# Antibody Fv against a Burkholderiaceae protein-tyrosine-phosphatase: residue by residue

Target, protein-tyrosine-phosphatase from Burkholderiaceae: MSGGVLMVCTANLCRSPVAQALLASRMPGVAVASAGVRAPAGRGADALAVQLMAKRGLDLSTHVTTPLAERHVRGAALILTMTHEQRDALLRKWPDAQPKVRRLGEAGGFDVVDPYRRNPFIFELAIAQIEQGLTDWRHAIGELRG

Starting antibody, heavy and light variable domains, each numbered sequentially along its chain: VH: QVQLQESGPGLVKPSETLSLTCTVSGGSKFSPFDYYGWIRQPPGKGLEWIGSILGYISPEYNPSLKSRVTISVDTSKNQFSLKMNSMTAADTAVYYCARYGPDINSKGSGRPYYYMAYWGQGTLVTVSS VL: QSALTQPPSVSGAPGQRVAISCTGSSASTGGNEGVHWYQQLPRTAPKLLIYGDNKRPSGVPDRFSGSQSGTSASLVITGLQPEDEADYFCQSWDFGLNAMVFGTGTKVTVL

In silico complex, binder last:
């Protein structure tokens, strides 16, 4: 994927696939992908993530976990991480990417909570934080429309 | 400091609908990240979770009560409400509203826990003819 | 249907130590949502005492402590005082029921 938004979390199981699906739904003209700073390759999204997205009419069952690689960093116009720790980890490996690597929750001053192996209410909180971040970034993301 | 106050009728007839309101004052206004909920306690008995609502749009209910419970929010009045249909004598209880813990604030990556940090004083609802 | 079992009562003299158990399952007290504890004085609302197994909110005296191991949790009160006479409830999430669950409650009596 070239020139769009890259959503980044740690494992690419929960937060970044959800952020990818939600953005794709909000803004179909914007290219969006997701990856993880320490992701396994070739696994599916977390089962609760799939279930909660299905309740919203979004199909996450085809998601494939993707380790973050240089080609993803170079190809993205905007990189949105779920936490400051993920941003910092990315920038230690690719310091030249600094101008385009931001936190999804930057404007609201928050990190997206880790919903892995948590009850559905904690997962819904993560989704609400992602939705707020997408709203905050809507103007900048909209300018990336292909 | 967050304060919660329940209001509504103390007496409800069998088969009627209970409607309670919780007014939130002090501290922060409603945000999309705040959880609020309802818990009840029959006289001399333990606590039962009724349901919760996240950010005024995402309610979740105790599966044993889900078919007859609705939780909603009025952000303009800083209120959230409980409706419970088809009341019976078994529903006689003190009803509490609550706000969940704030440890998932915007500044940290701390581990959030799902617990009630703030409680209203409770309101007794009696179901009687 | 409560998923968490507590003893109905415990007692101690002022200055003594009491412990309250809370037993559930791998899906509740043995899960990763933590066990939380509430104190309920007579005719009052519950008040948070311990959260996340062992964390004490500001304003709660350090004579209250919590722990969790396996499928059980414990609240310990040391230096028991007359004002500690109350009902105590544990609380967790139950992944099997998909619900928040409370313990059966324990009455602490100060002799």
């Amino acid at each position: 994927m070239s020139g769009g938004v890259l959503m980044v979390c740690t494992a690419n199981l929960c937060r970044s696939p959800v952020a990818q699906a939600l953005l794709a739904s909000r803004m179909p003209g914007v290219a969006v992908a997701s990856a993880g700073v320490r992701a396994p390759a070739g696994r599916g999204a977390d089962a609760l993530a799939v279930q909660l997205m299905a309740k919203r009419g979004l199909d996450l069952s085809t998601h494939v976990t993707t380790p973050l690689a240089e080609r993803h960093v170079r190809g993205a116009a905007l990189i949105l991480t779920m936490t400051h720790e993920q941003r910092d980890a990315l920038l230690r490996k690719w310091p030249d990417a600094q101008p385009k690597v931001r936190r999804l929750g930057e404007a609201g001053g928050f990190d997206v909570v880790d919903p892995y192996r948590r009850n559905p209410f904690i997962f819904e909180l993560a989704i609400a934080q992602i939705e707020q971040g997408l709203t905050d970034w809507r103007h900048a993301i909209g300018e990336l429309r292909g | 400091q967050v304060q919660l106050q329940e209001s509504g009728p103390g007496l409800v007839k069998p088969s009627e609908t209970l409607s309670l309101t919780c007014t939130v004052s002090g501290g922060s206004k409603f945000s999309p990240f705040d959880y609020y909920g309802w818990i009840r306690q029959p006289p001399g008995k333990g606590l039962e979770w009724i349901g919760s609502i996240l950010g005024y749009i995402s309610p979740e209910y105790n599966p044993s009560l889900k078919s007859r419970v609705t939780i909603s929010v009025d952000t303009s009045k800083n209120q959230f409400s409980l409706k419970m249909n088809s009341m019976t004598a078994a529903d006689t209880a003190v009803y509490y509203c609550a706000r969940y813990g704030p440890d998932i604030n915007s500044k940290g990556s701390g581990r959030p826990y799902y617990y009630m940090a703030y409680w209203g004083q409770g309101t007794l609802v009696t179901v009687s003819s | 249907q409560s998923a968490l079992t507590q003893p109905p009562s415990v007692s101690g003299a002022p200055g003594q130590r009491v412990a309250i158990s809370c037993t559930g399952s791998s899906a509740s007290t043995g899960g990763n949502e933590g066990v939380h504890w509430y104190q309920q004085l007579p005719r009052t609302a519950p008040k948070l005492l311990i959260y996340g197994d062992n964390k004490r909110p500001s304003g709660v005296p350090d004579r209250f402590s919590g722990s969790q191991s396996g499928t059980s949790a414990s609240l310990v009160i040391t230096g028991l005082q007359p004002e500690d006479e109350a009902d105590y409830f544990c609380q967790s999430w139950d992944f099997g029921l998909n619900a928040m669950v409370f313990g059966t409650g324990t009455k602490v009596t100060v002799l």

Nothing here was measured: the structures are predicted, and each effect on binding is a computed judgement of how well the modelled interface holds together.

## Heavy CDR-H1 and light CDR-L1

The first variant put lysine in place of heavy Pro32, in CDR-H1. It performed about on par with the incumbent in silico, so the starting design stayed. Proline had made only slight contact with the target's Ala128 and Gln132. Lysine reached Gln132 with a modelled hydrogen bond, but one extra polar contact here seems to have been worth little.

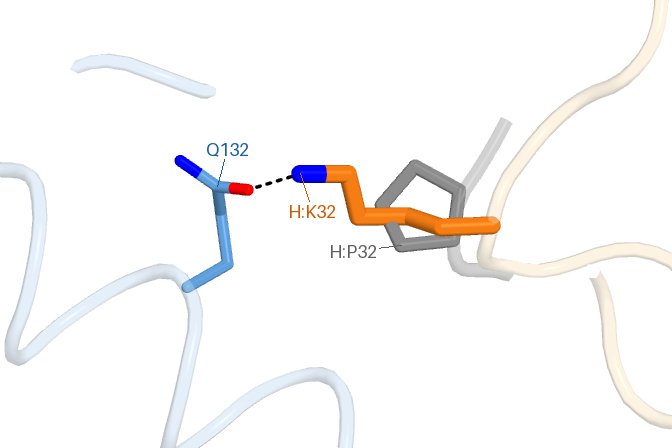
Lysine (orange) in place of heavy Pro32 (gray), with the target's Gln132 in blue. Here and below, any dashes link polar atoms that lie close in one sampled model; the discussion ignores those that don't recur across predictions.

The next variant put leucine in place of light Glu33, in CDR-L1. It underperformed the incumbent by a wide margin in silico and was dropped. Glutamate had formed a salt bridge with the target's Arg118 and hydrogen bonds to Asn119, including one to its backbone. Leucine has neither charge nor hydrogen-bonding ability in its side chain, which probably explains the drop. The model did not place this variant reliably, so its new contacts can't be read.

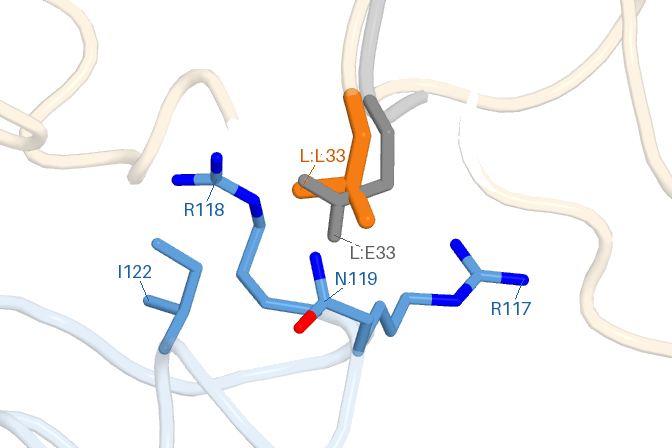
Leucine in place of light Glu33, the variant laid onto the earlier design's pose, with target Arg117, Arg118, Asn119 and Ile122.

## Heavy CDR-H3, heavy Phe33 and light CDR-L3

Threonine in place of heavy Gly108, in CDR-H3, came next. In silico it neither outperformed nor underperformed the incumbent to any real degree, and the incumbent was kept. Glycine had only grazed the target's Asp111, and threonine held no lasting contact at all. With so little interface at this position, a near-neutral result is unsurprising.

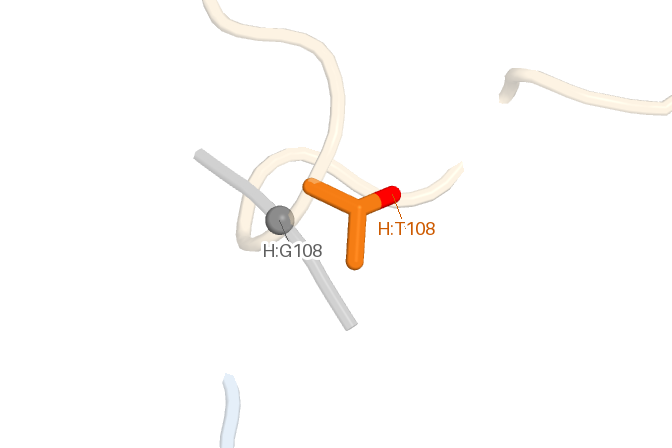
Threonine in place of heavy Gly108, the old binder laid onto the new pose, with no target residue close enough to be drawn.

A paired variant put histidine in place of heavy Phe33 (CDR-H1) and isoleucine in place of heavy Arg111 (CDR-H3). The pair underperformed in silico and was not carried forward. Phe33 had been buried against the target's Phe110, Leu125, Ala128, Gln129 and Gln132, and histidine kept none of that. Arg111 had lain against Arg118 despite their matching positive charges, while isoleucine only brushed it. Losing a large hydrophobic contact is a likely part of the cause, but the two changes were never separated.

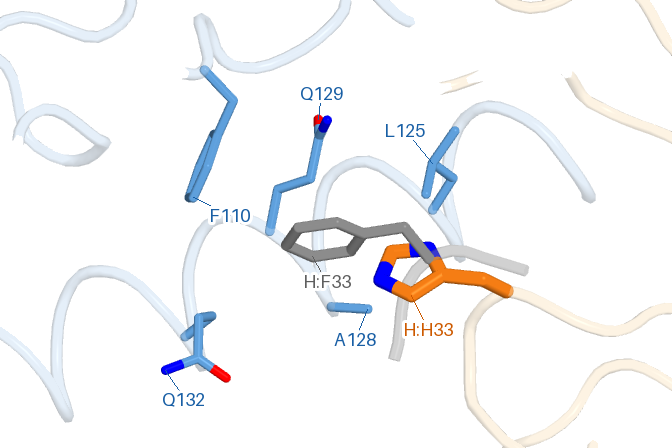
Histidine in place of heavy Phe33, with target Phe110, Leu125, Ala128, Gln129 and Gln132.

Two neighbouring changes in CDR-L3 followed: leucine in place of light Trp93 and tryptophan in place of light Phe95. Together they underperformed the incumbent severely in silico, and the incumbent stood. Trp93 had covered the target's Asn119, Pro120 and Phe121, and Phe95 had rested on Arg118 and Asn119. The variant's pose was too uncertain to show what replaced those contacts. Swapping an aromatic ring for leucine at 93 may have hurt, but the blame can't be divided.

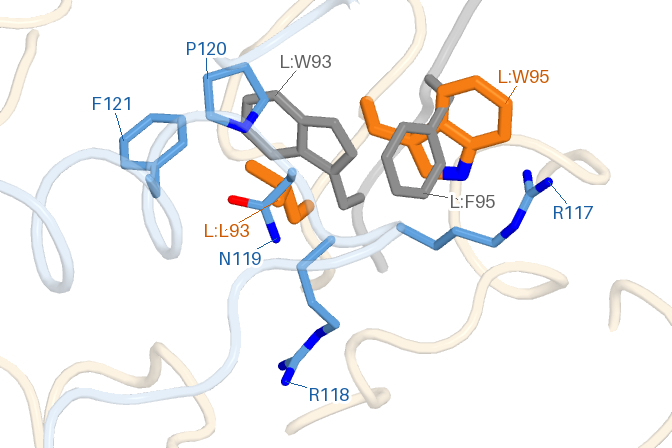
Leucine in place of light Trp93 and tryptophan in place of light Phe95, with target Arg117, Arg118, Asn119, Pro120 and Phe121.

## Heavy Tyr35 and the heavy CDR-H3 tip

Another pair put tryptophan in place of heavy Tyr35 (CDR-H1) and valine in place of heavy Pro112 (CDR-H3). This variant outperformed the incumbent in silico and became the new one. Tyr35 had touched the target's Phe121 and hydrogen-bonded to its backbone. Tryptophan gave up that bond in this model but spread over both Phe121 and Leu125. Valine kept proline's contacts with Val113 and Ile122, and the backbone at 112 still hydrogen-bonded to Arg118. The larger aromatic surface at 35 is a plausible source of the gain, though the changes were not tested apart.

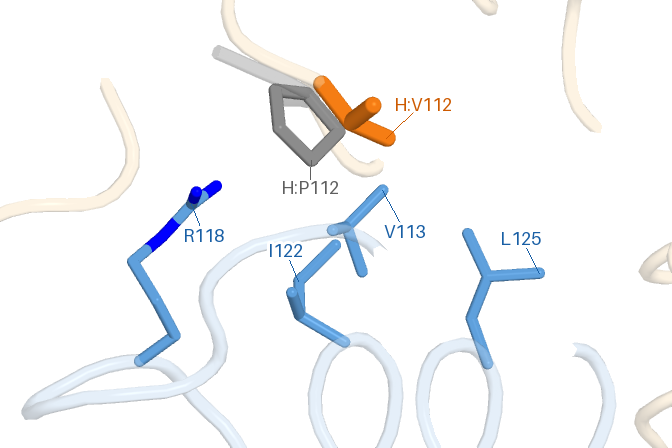
Valine in place of heavy Pro112, with target Val113, Arg118, Ile122 and Leu125.

On that design, phenylalanine was put in place of heavy Tyr113, in CDR-H3. The variant underperformed in silico, and the incumbent remained. Tyrosine had made only faint contact with the target's Arg118, and phenylalanine lost even that. The change removes one hydroxyl group, but so thin a contact does not really explain the result.

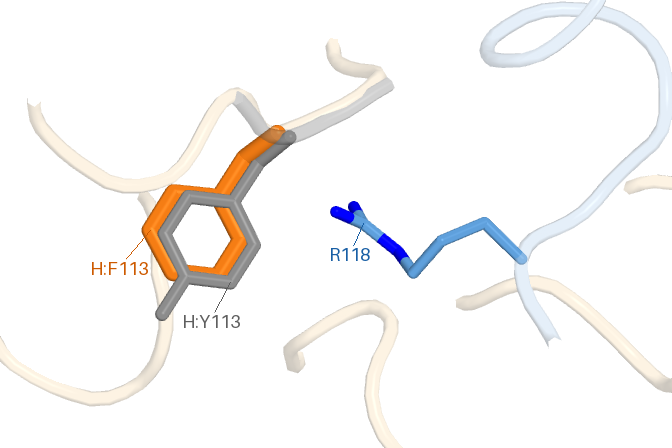
Phenylalanine in place of heavy Tyr113, with target Arg118.

Next door, tryptophan was put in place of heavy Val112. It underperformed by a large margin in silico and was rejected. The backbone hydrogen bond to the target's Arg118 survived, as did contact with Val113, but Leu125 took the place of Ile122. Heavy Ser52 also lost its contact with Phe121. Tryptophan is far bulkier than valine, and probably too big for this spot.

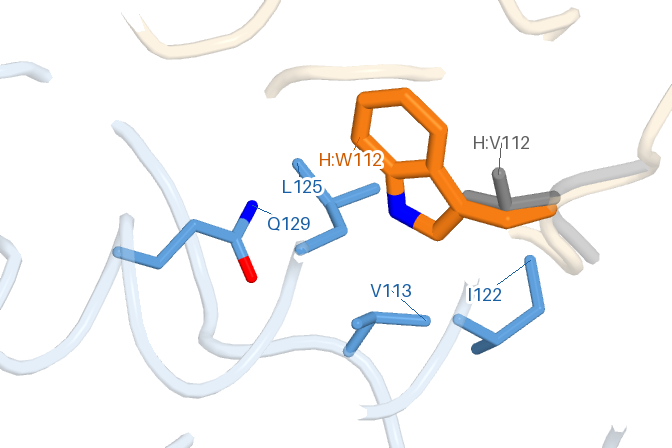
Tryptophan in place of heavy Val112, with target Val113, Ile122, Leu125 and Gln129.

## Heavy CDR-H2

Isoleucine in place of heavy Ser52 was the next change. It underperformed the incumbent in silico, so serine stayed. Both side chains touched the target's Phe121, so the contacts don't account for the loss. A bulkier, greasier side chain may simply fit poorly here.

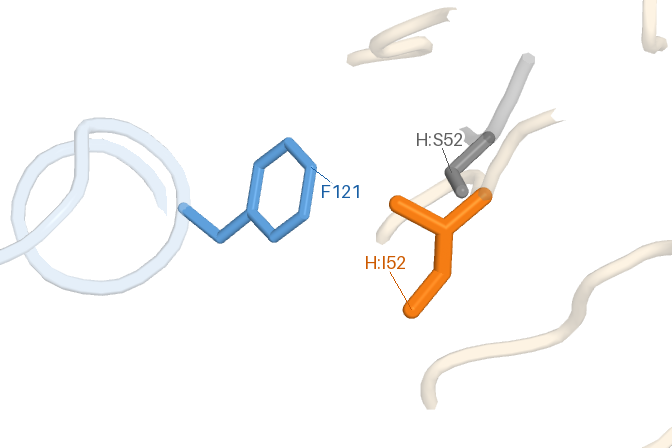
Isoleucine in place of heavy Ser52, with target Phe121.

Further along the same loop, leucine was put in place of heavy Glu60. This variant outperformed the incumbent in silico and replaced it. Glutamate had paired with the target's Lys55, yet it also sat near Glu124, which carries the same negative charge. Leucine gave up the salt bridge, kept Phe121 and added Pro120. Trading an ambivalent charge for hydrophobic contact is the likely benefit. Elsewhere, heavy Tyr100 now met Phe121 and heavy Ser58 hydrogen-bonded to Arg56.

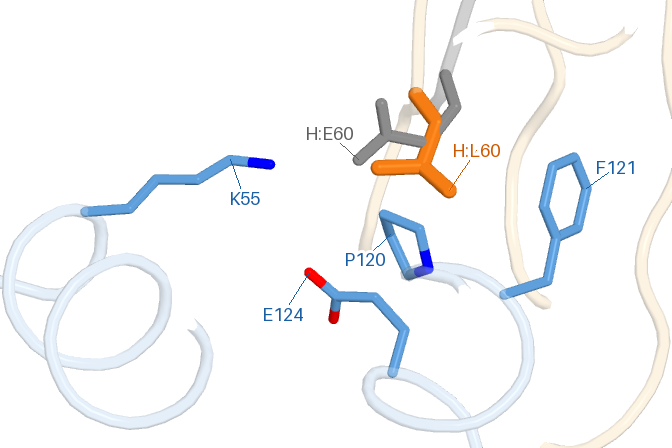
Leucine in place of heavy Glu60, with target Lys55, Pro120, Phe121 and Glu124.

## Light chain and heavy CDR-H3

Tyrosine in place of light Asn32, in CDR-L1, was tried on the leucine-bearing design. It underperformed in silico and was set aside. Asparagine had no lasting contact in the incumbent, while tyrosine lay against the target's Arg117. That gain came with losses elsewhere: heavy Ser58 dropped its hydrogen bonds to Arg56 and Glu124, and heavy Tyr100 left Phe121. The bulkier ring may have disturbed the wider fit.

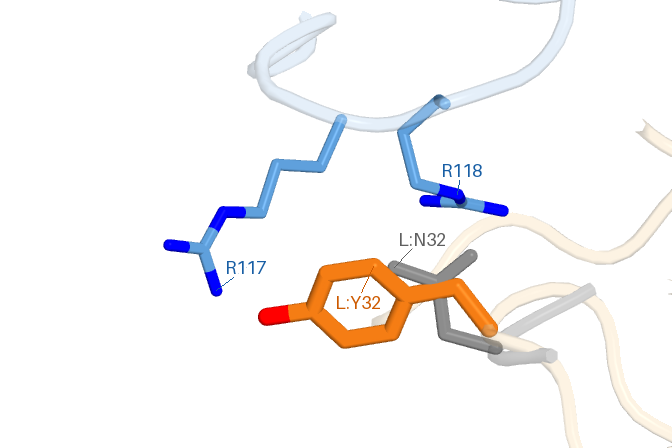
Tyrosine in place of light Asn32, with target Arg117 and Arg118.

A triple variant combined asparagine in place of heavy Gly110, threonine in place of heavy Tyr113 and tyrosine in place of light Trp93. It outperformed the incumbent in silico, and all three changes were carried forward. Position 110 touched nothing before or after, and Thr113 only skimmed the target's Arg118. Tyr93 held the same three residues as tryptophan had: Asn119, Pro120 and Phe121. The contacts therefore don't show where the gain came from, only that a smaller aromatic ring can do the job at 93.

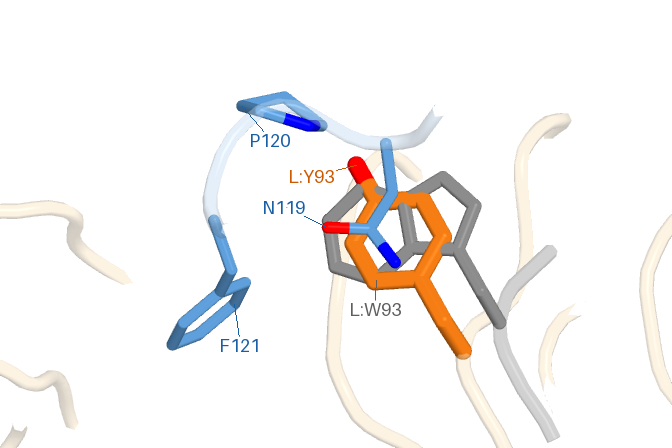
Tyrosine in place of light Trp93, with target Asn119, Pro120 and Phe121.

## Around the target's Phe121

Another triple put phenylalanine in place of heavy Pro32, glycine in place of heavy Ser52 and serine in place of heavy Tyr114. It underperformed drastically in silico, leaving the incumbent in place. Ser52 had touched the target's Phe121, and Tyr114 had covered Phe121 and Ile122. Glycine and serine offer much less surface, which may be why the model lost a dependable pose, but no single change can be blamed.

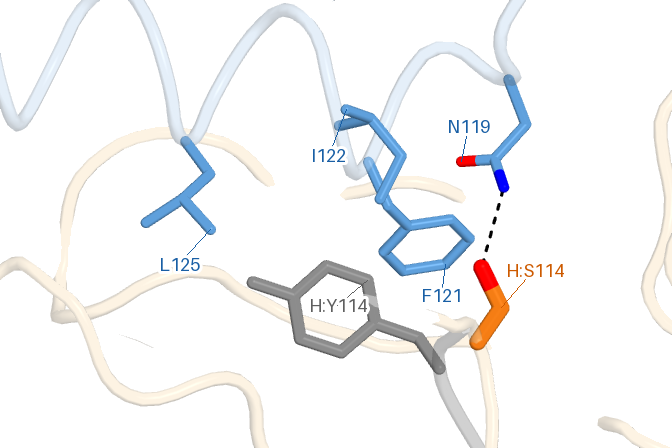
Serine in place of heavy Tyr114, with target Asn119, Phe121, Ile122 and Leu125.

Histidine in place of light Phe95 came next, in CDR-L3. It underperformed in silico and was not kept. Both side chains rested on the target's Arg118 and Asn119, so the contact list can't separate them. Histidine is more polar than phenylalanine, which may make it a weaker cover here.

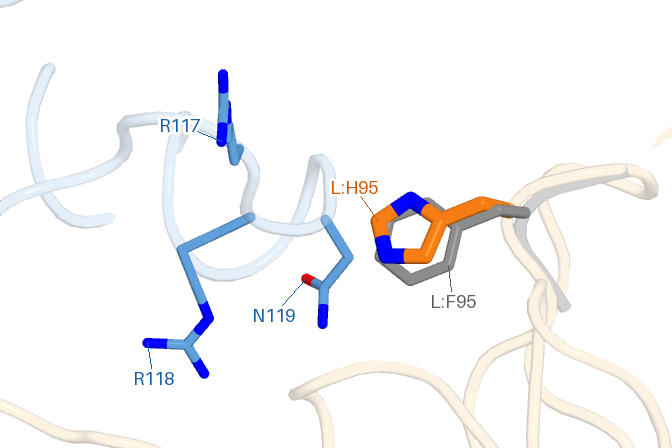
Histidine in place of light Phe95, with target Arg117, Arg118 and Asn119.

Tyrosine in place of light Asn32 then returned, joined by alanine in place of light Met100. The pair underperformed the incumbent in silico. Tyr32 now leaned on the target's Arg118, while Ala100 lost methionine's contact with Phe121. Alanine's small size fits that loss, but Tyr32 had already underperformed alone, so the share owed to position 100 is unknown.

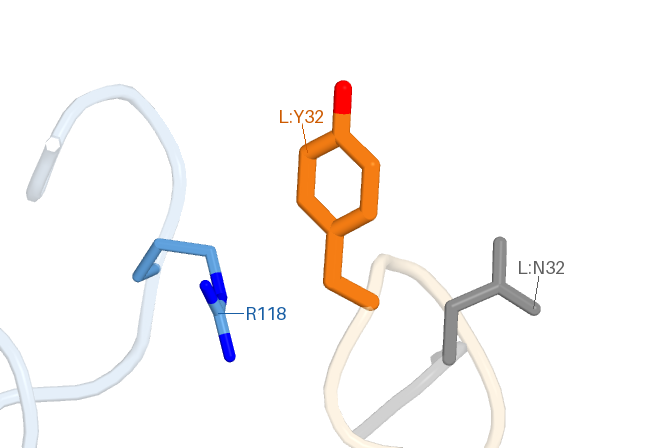
Tyrosine in place of light Asn32, with target Arg118.

Methionine was then put in place of heavy Ser52. It underperformed by a wide margin in silico, and serine held its place. Methionine still touched the target's Phe121, but heavy Tyr100 no longer did. As with isoleucine, a larger hydrophobic side chain seems unwelcome at this position.

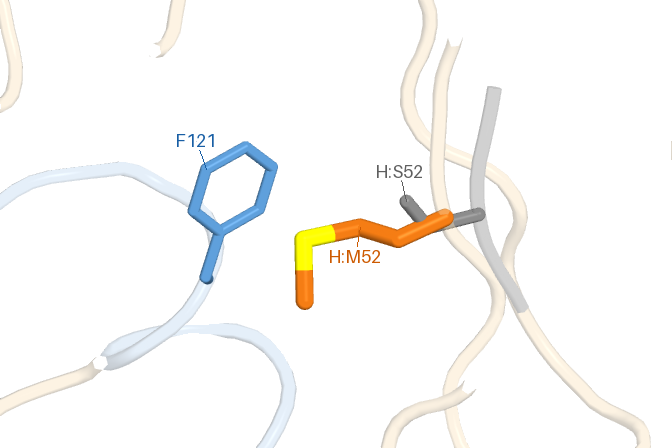
Methionine in place of heavy Ser52, with target Phe121.

That left the triple variant with heavy Asn110, heavy Thr113 and light Tyr93 as the best design overall. It also carries heavy Trp35, Leu60 and Val112, and it outperformed the starting antibody by a wide margin in silico.

Final antibody, heavy and light variable domains: VH: QVQLQESGPGLVKPSETLSLTCTVSGGSKFSPFDWYGWIRQPPGKGLEWIGSILGYISPLYNPSLKSRVTISVDTSKNQFSLKMNSMTAADTAVYYCARYGPDINSKGSNRVTYYMAYWGQGTLVTVSS VL: QSALTQPPSVSGAPGQRVAISCTGSSASTGGNEGVHWYQQLPRTAPKLLIYGDNKRPSGVPDRFSGSQSGTSASLVITGLQPEDEADYFCQSYDFGLNAMVFGTGTKVTVL

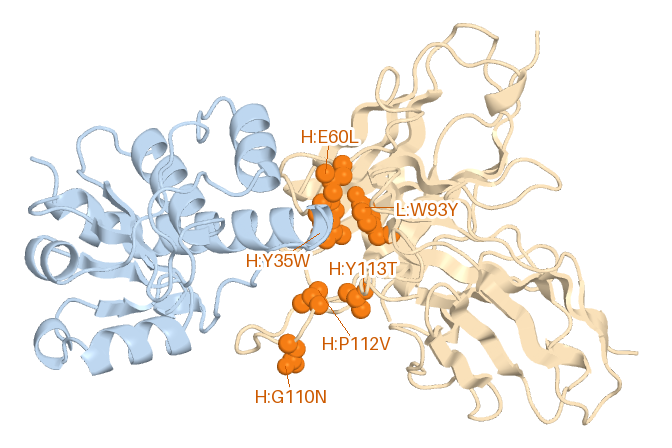
The whole final complex, target pale blue and binder pale orange, with the side chains that differ from the start as orange spheres.

## What this target wants from a binder

The predictions favor a broad hydrophobic and aromatic surface around the target's Phe121, reaching Pro120, Ile122 and Leu125. Heavy position 35 suits a large aromatic, with tryptophan doing well alongside Val112. Heavy 60 suits leucine, the clearest single gain, and not an acid near Glu124. Light 93 appears to want an aromatic ring, tyrosine or tryptophan, and light 95 favors phenylalanine over histidine. Heavy Phe33 and Tyr114 look worth keeping, although their replacements were only tested in combination.

At the target's Arg118 and Asn119, the predictions favor an acid that can also hydrogen-bond: keep light Glu33, and avoid a greasy replacement.

Size matters as much as chemistry. Heavy 52 favors small, polar serine over isoleucine or methionine, and heavy 112 accepts proline or valine but not tryptophan. Light 32 favors asparagine over tyrosine, even though tyrosine adds contact. Heavy 113 is less settled: phenylalanine fell short, while threonine was carried in a successful trio. Positions that hardly touch the target, such as heavy 108, offer little leverage. More contact is not, by itself, a better predicted interface.